The target is a Rap1a immunity protein domain-containing protein from Kiloniella, possibly a single domain of it.

Target sequence: MIKKFVIIVTFMLLGTSYSSAFPTQGDLIYDTCKSGKQVAERVYLKDELLTMPGNFLAAKKGIYCAGYIMAAEDDLREKGIICLPPHSSKASINAVIDYFEKHPELQKENARVAVDAAIKAKFPCP

Starting minibinder sequence: QNLEEMDNASGIEVFMISEMAEEKIKKDPKKRKELSKLIIKMYEESKTEKDLIELGKELVEKFIL

Backbone model:
């Protein structure tokens, strides 16, 4: 899906700021996390899930969203910005989706800026 | 869950296994970091559902078993 995008990003590799968490826009994270939520909801229909191989892209997006949110959550926790003990990322994923729906302008922002705002809004320290 | 079951898995089941892995290791900061790296690798390197399933075996091996 983003192979052409990766090739274009080759110029950015010259800057040596290359990382696996390379900044994406908020719309990409929003789409990714929505896809993961849709997959989770469809798992309730167990037999349908097992027989629908066309769900590959949705599964990839859901897996990526979980990893991205987990890393963001851990960073915020380590910095003392949120007060939430380590847990599955599901609550943070839901918080991100909800926040983007209330603040659609965040879809044009750097993904970590938008995600951090969403998680901080949901799980502030007392 | 064992590696033999992964041969018959779908991409959706790999997603569910990734959630199981996260829940199992949720209190271990080192393993959480290792899991997030594997998940990014799974996203970037899987071009087919088979690729995703093969990478998912690493999830089971490292975080479930």
């Amino acid at each position: 899906m983003i192979k052409k995008f990766v090739i274009i990003v080759t110029f950015m590799l010259l800057g040596t700021s290359y990382s696996s968490a390379f900044p994406t826009q908020g719309d990409l994270i929003y789409d990714t996390c929505k896809s993961g939520k849709q997959v989770a909801e469809r798992v309730y229909l167990k037999d349908e899930l097992l027989t629908m191989p066309g769900n590959f892209l949705a599964a990839k997006k859901g897996i990526y969203c979980a990893g991205y949110i987990m890393a963001a959550e851990d960073d915020l926790r380590e910095k003392g910005i949120i007060c939430l003990p380590p847990h599955s990322s599901k609550a943070s994923i839901n918080a991100v989706i909800d926040y983007f729906e209330k603040h659609p302008e965040l879809q044009k922002e750097n993904a970590r800026v938008a995600v951090d705002a969403a998680i901080k809004a949901k799980f502030p320290c007392p | 869950q064992n590696l033999e079951e992964m041969d018959n898995a779908s991409g959706i089941e790999v997603f569910m296994i990734s959630e199981m892995a996260e829940e199992k290791i949720k209190k271990d900061p080192k393993k959480r970091k290792e899991l997030s790296k594997l998940i990014i690798k799974m996203y970037e390197e899987s071009k087919t559902e088979k690729d995703l399933i093969e990478l998912g075996k690493e999830l089971v091996e490292k975080f479930i078993l």

All structures and binding changes described here were predicted by a computational model, and none was measured.

Computationally, the binder carrying L52K bound unfavorably compared with the starting design, which remained the incumbent. Leu52, in the binder's fourth helix, had rested against the target's Phe56 and Ile63. With lysine there, the model could not place the binder reliably, suggesting that this hydrophobic patch suited leucine better than a charged side chain.

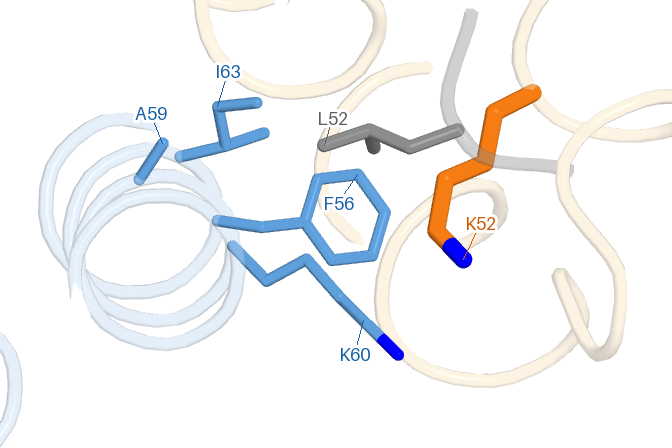
Close-up of L52K near target Phe56, Ala59, Lys60 and Ile63, with the old side chain in gray, the new one in orange and target residues in blue. These views use one predicted model apiece and draw its polar contacts as dashes; the text goes by what most predictions agree on, which may be fewer bonds.

G11A on the target: a large predicted improvement, and a new incumbent. Gly11, in the binder's second helix, had only grazed target Ala59, whereas alanine leaned on Phe56. Elsewhere, binder Ile12 traded target Ala59 for Leu50, while binder Ser36 and Ile40 reached target Met70 and Gly67, respectively. The added methyl group probably supplied useful nonpolar surface, and alanine may also have steadied the helix, since it favors that conformation more than glycine does.

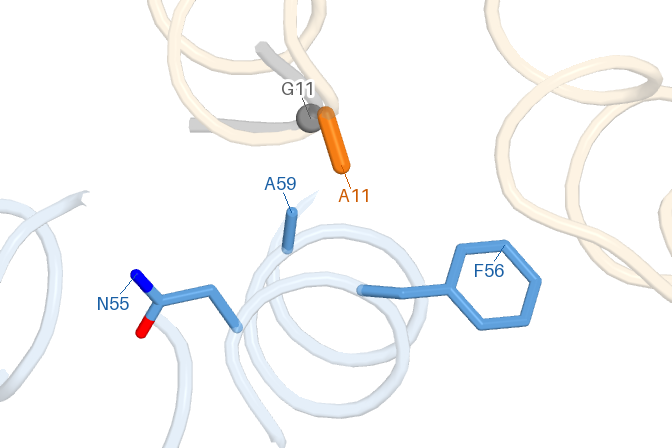
Close-up of G11A with target Asn55, Phe56 and Ala59.

With the incumbent as the baseline, M16K left predicted affinity about unchanged and was not kept. Both methionine and lysine lay against target Val43 from the second helix, with small contact gains and losses elsewhere. Lysine's hydrocarbon stem could plausibly stand in for methionine while its charged tip stayed in water.

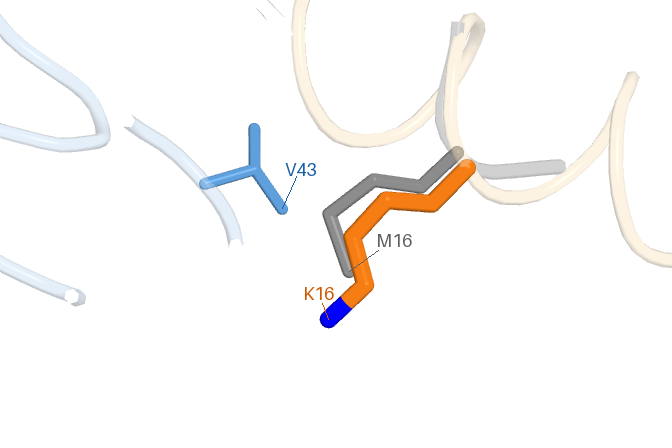
Close-up of M16K with target Val43.

When F15A/M16Y/K47V was modeled, the complex was greatly destabilized, and no dependable binding arrangement emerged. Binder Phe15 had nestled among target Gly36, Val39, Ala40, Ala59, Gly62 and Ile63, whose mostly small side chains left room for a ring. Binder Met16 had touched target Val43, and the binder's loop residue Lys47 had merely brushed Phe56. Removing the ring was the likeliest harm, although the variant did not separate the edits.

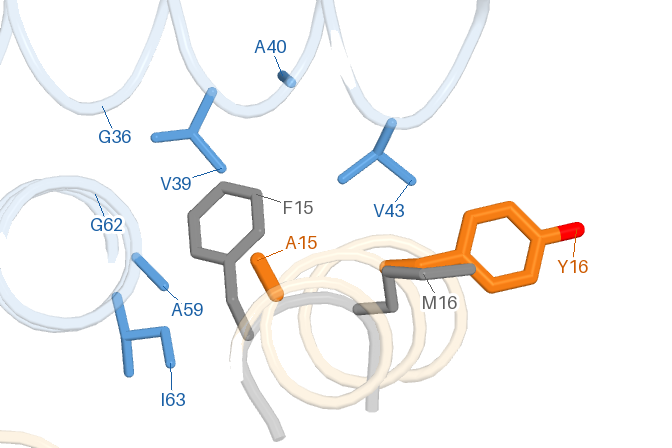
Close-up of F15A and M16Y with target Gly36, Val39, Ala40, Val43, Ala59, Gly62 and Ile63.

If tested, E19I/E22N/L35Y would be expected to come out far behind the incumbent. In the binder's second helix, isoleucine gave up Glu19's salt bridge to target Lys90. Asn22 retained contact with target Met70 and a hydrogen bond to Ser89, but lacked Glu22's contact with Ser88 and its bond to the Ser89 backbone. In the third helix, Tyr35 met Met70 as leucine had, and binder Lys33 lost a salt bridge to target Glu78. The thinner polar network may have mattered, but no single edit could be blamed.

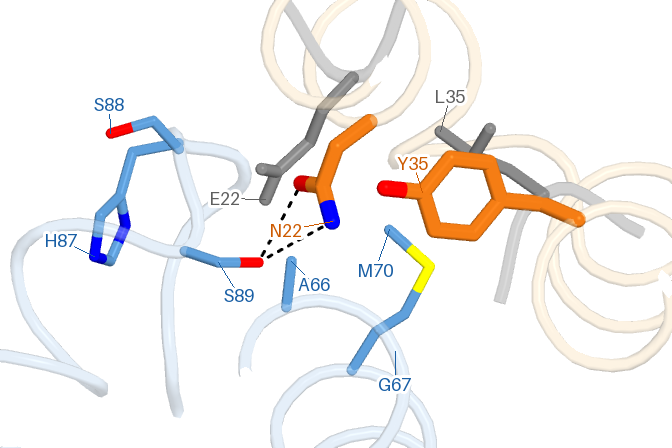
Close-up of E22N and L35Y with target Met70, His87, Ser88 and Ser89.

Computationally, the binder carrying F15W/E22N/Y43F bound far less favorably than the incumbent, and its position on the target was uncertain. Tryptophan may have been too bulky for the pocket around binder Phe15, and asparagine again shortened Glu22. Tyr43, in the binder's third helix, had lain against target Lys60 and Tyr64 and formed a backbone hydrogen bond with Lys60. Phenylalanine removed only its hydroxyl, at a cost that could not be read from this combination.

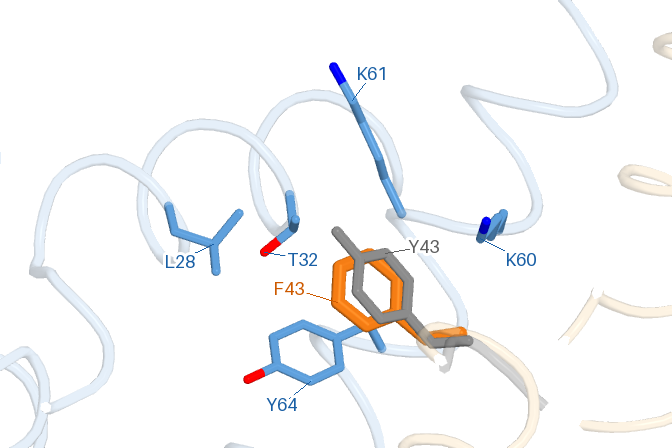
Close-up of Y43F, with the variant laid onto the earlier design's pose, beside target Leu28, Lys60, Lys61 and Tyr64.

I12R on the target: a probable impairment, and a large one. Binder Ile12 had fitted against target Val39, Leu50 and Asn55, and arginine kept only Val39. Binder Met16, Ser36 and Ile39 also lost contacts. A long, charged side chain apparently suited this largely nonpolar spot poorly and disturbed the fit farther along the binder.

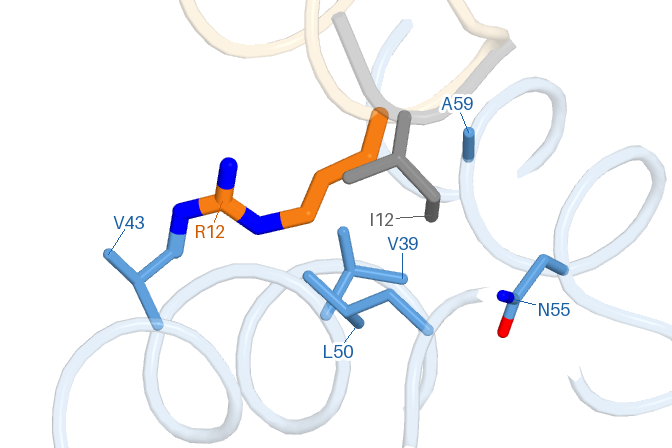
Close-up of I12R with target Val39, Val43, Leu50, Asn55 and Ala59.

Against the incumbent baseline, I12K/F15Y/E19L sharply lowered predicted affinity, leaving no trustworthy model of the complex. All three edits lay in the binder's second helix. They put a charge beside target Val39 and Leu50, added a hydroxyl to the pocketed ring, and removed the salt bridge to target Lys90. The result with arginine made Lys12 a reasonable suspect, without clearing the others.

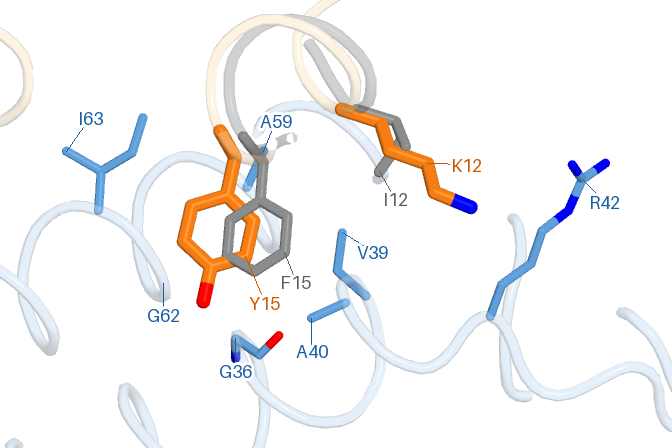
Close-up of F15Y and I12K with target Gly36, Val39, Ala40, Arg42, Ala59, Gly62 and Ile63.

When R32Y was modeled, the complex was strongly destabilized, and the binder found no well-defined position. From the binder's third helix, Arg32 had formed salt bridges with target Glu73 and Asp74, hydrogen-bonded to the His87 backbone, and touched Met70 and Pro86. Tyrosine could offer bulk but no positive charge. Pairing with those acidic residues therefore seemed important, despite the like charge of target Arg77 nearby.

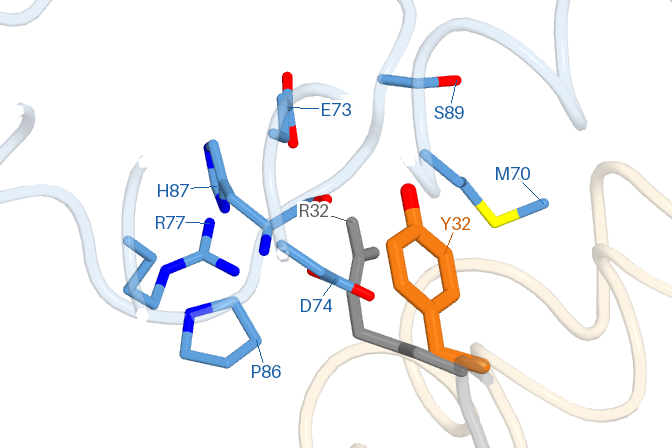
Close-up of R32Y, with the variant laid onto the earlier design's pose, beside target Met70, Glu73, Asp74, Arg77 and His87.

In a test, I12K/K26L/I40W would be expected to finish well behind the incumbent, by a large margin. The model could not settle on how it bound. Besides placing a charge at binder position 12 again, the variant replaced Lys26, a loop residue resting on target His87, and enlarged Ile40, which lay against target Tyr64 and Gly67. Tryptophan might have crowded the target helix, but Lys12 offered an equally plausible explanation.

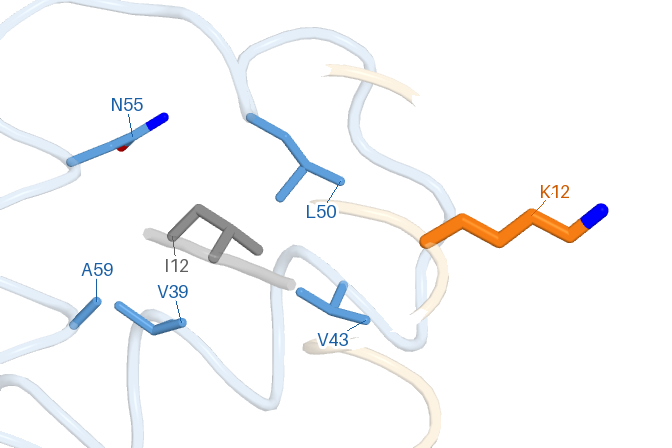
Close-up of I12K, with the variant laid onto the earlier design's pose, beside target Val39, Leu50 and Asn55.

Computationally, the binder carrying P29M bound comparably to the incumbent, which stayed in place. Pro29, in the binder's third helix, had made no consistent contact, whereas methionine reached target Asp74 and Pro86. Binder Ser46 also gained a contact with target Lys60, but binder Ser36 and Ile40 lost theirs with Met70 and Gly67. Gains at the rim may simply have been offset nearer the center.

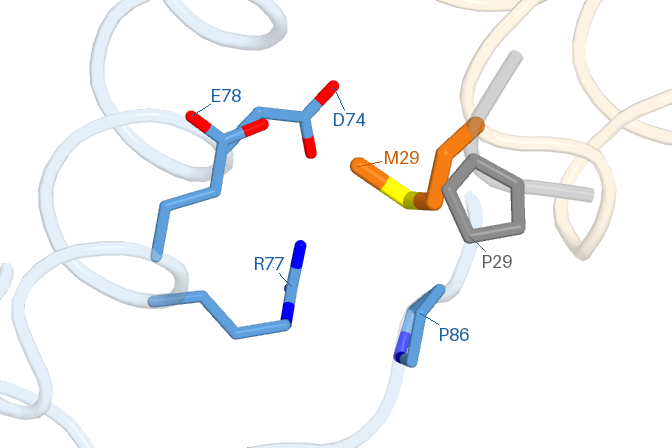
Close-up of P29M with target Asp74, Arg77, Glu78 and Pro86.

Y43Q on the target: a severe predicted impairment. Binder Tyr43 had laid its ring along target Lys60 and Tyr64, and with glutamine the binder could no longer be placed with confidence. Glutamine can form hydrogen bonds but lacks a broad aromatic face, so the ring's fit was probably what this site valued.

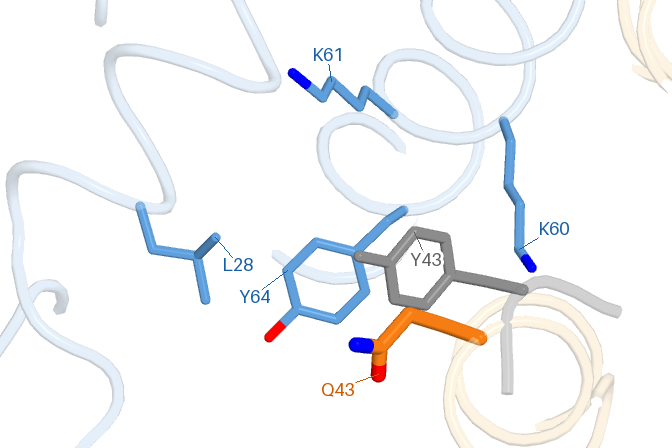
Close-up of Y43Q with target Leu28, Lys60, Lys61 and Tyr64.

With the incumbent as the baseline, I12V/E19K/I39K greatly raised predicted affinity, and this variant became the incumbent, retaining G11A. Binder Val12 kept target Val39 and Asn55 but let go of Leu50. Lys19 had no lasting contact, so the salt bridge to target Lys90 was evidently dispensable in this setting. In the third helix, Lys39 preserved isoleucine's contacts with target Ile63 and Gly67 and added Ala66 and Met70, presumably through its long stem. Binder Ile40, Met42 and Tyr43 newly reached target Tyr68, Ile63 and Lys61, respectively. A closer fit of that helix could explain the gain, but the credit belonged to the edits jointly.

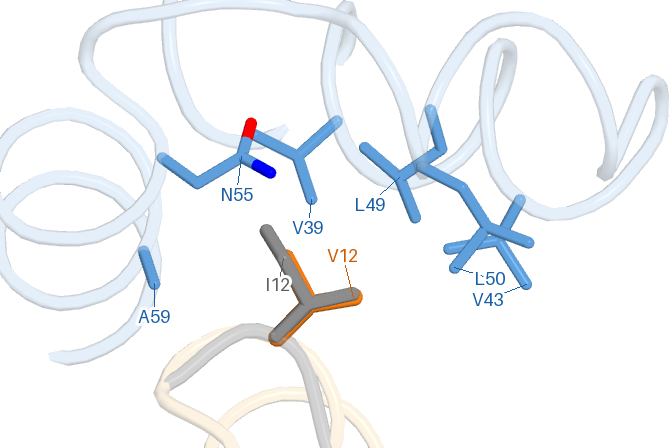
Close-up of I12V with target Val39, Leu49, Leu50, Asn55 and Ala59.

When K47E was modeled, the complex was essentially unaffected, and the edit was not adopted. Either side chain only skimmed target Phe56 from a binder loop. Indifference to a full charge reversal suggested that this position mostly faced solvent.

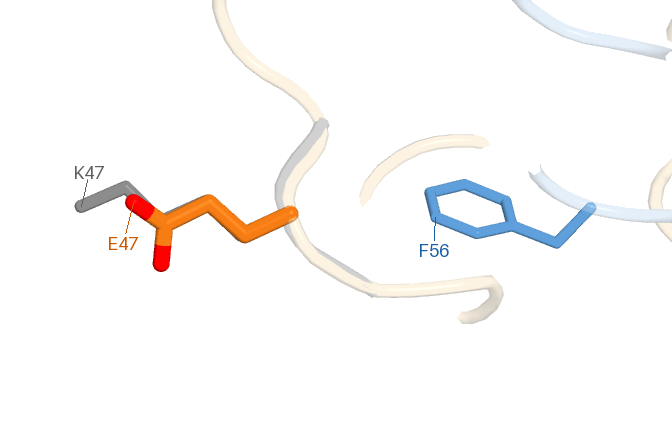
Close-up of K47E with target Phe56.

If tested, F15Y/E22D/S46E would be predicted to fall far behind the incumbent. Binder Tyr15 stayed in the pocket and gained a hydrogen bond to the backbone of target Gly36, but lost Ile63. The shorter Asp22 kept only target Met70, forfeiting Ser88 and the bonds to Ser89. In the binder loop, Glu46 lost serine's contact with target Phe56 and its backbone hydrogen bond with Lys60. The new bond and scattered gains elsewhere apparently did not repay these combined losses.

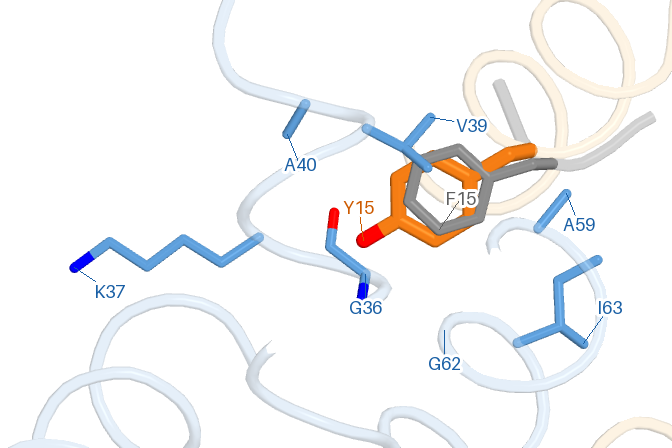
Close-up of F15Y with target Gly36, Val39, Ala40, Ala59, Gly62 and Ile63.

Computationally, the binder carrying F15I/S18F/K39N bound unfavorably compared with the incumbent. Of the target pocket, binder Ile15 touched only Ala59. Nearby in the second helix, Phe18 reached target Ala66 and Met70, where serine had just brushed Ile63. Binder Asn39 kept target Ile63 and Gly67 and hydrogen-bonded to the Ile63 backbone, but gave up Ala66 and Met70. The new ring may have partly compensated for a poorly filled pocket, though the individual effects remained unresolved.

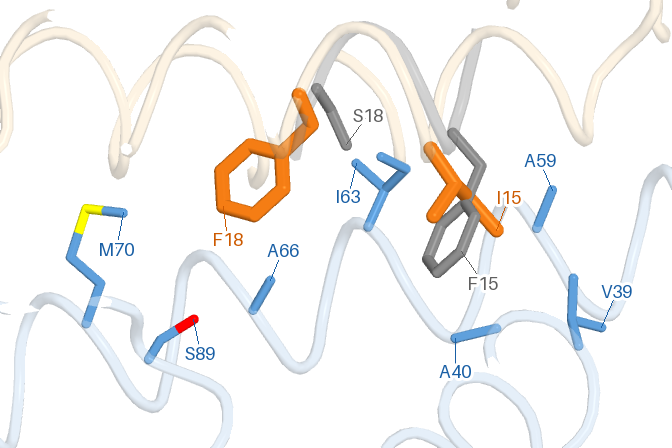
Close-up of F15I and S18F with target Val39, Ala40, Ala59, Ile63, Ala66 and Met70.

The best design overall carried G11A/I12V/E19K/I39K. It was predicted to bind far better than the starting design, with a confidently modeled interface.

Final sequence: QNLEEMDNASAVEVFMISKMAEEKIKKDPKKRKELSKLKIKMYEESKTEKDLIELGKELVEKFIL

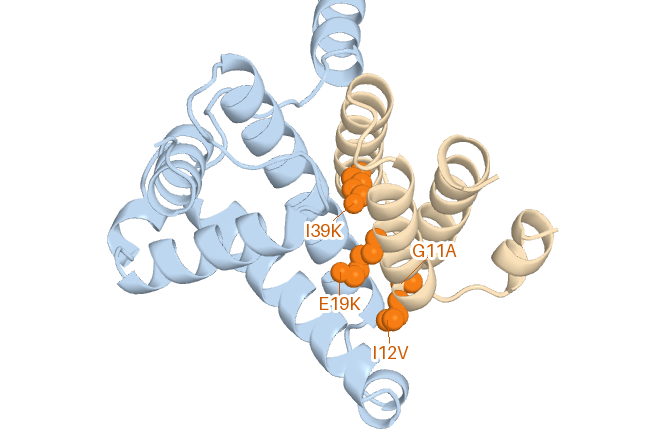
The whole final complex, with the target in pale blue, the binder in pale orange and the side chains that differ from the start as orange spheres.

The predictions favored a binder with a nonpolar center and well-matched polar contacts at one end. Single edits gave the clearest guidance: alanine at binder position 11 and leucine at 52 against target Phe56, a compact hydrophobic residue at 12 beside target Val39, arginine at 32 facing target Glu73 and Asp74, and an aromatic ring at 43 along target Lys60 and Tyr64.

Combined edits suggested, less firmly, keeping binder Phe15 in the pocket between target Val39 and Ile63, Glu22 long enough to bond fully with target Ser89, and Ser46 beside target Lys60. They also favored a long side chain such as lysine at binder position 39, lying across the target helix from Ile63 to Met70. Binder positions 16, 29 and 47 tolerated the single edits tried without benefit, and the salt bridge from position 19 was not essential.

The predictions argued against a positive charge at binder positions 12 or 52, against losing the charge at 32 or the ring at 43, and, more tentatively, against reshaping Phe15 or shortening Glu22.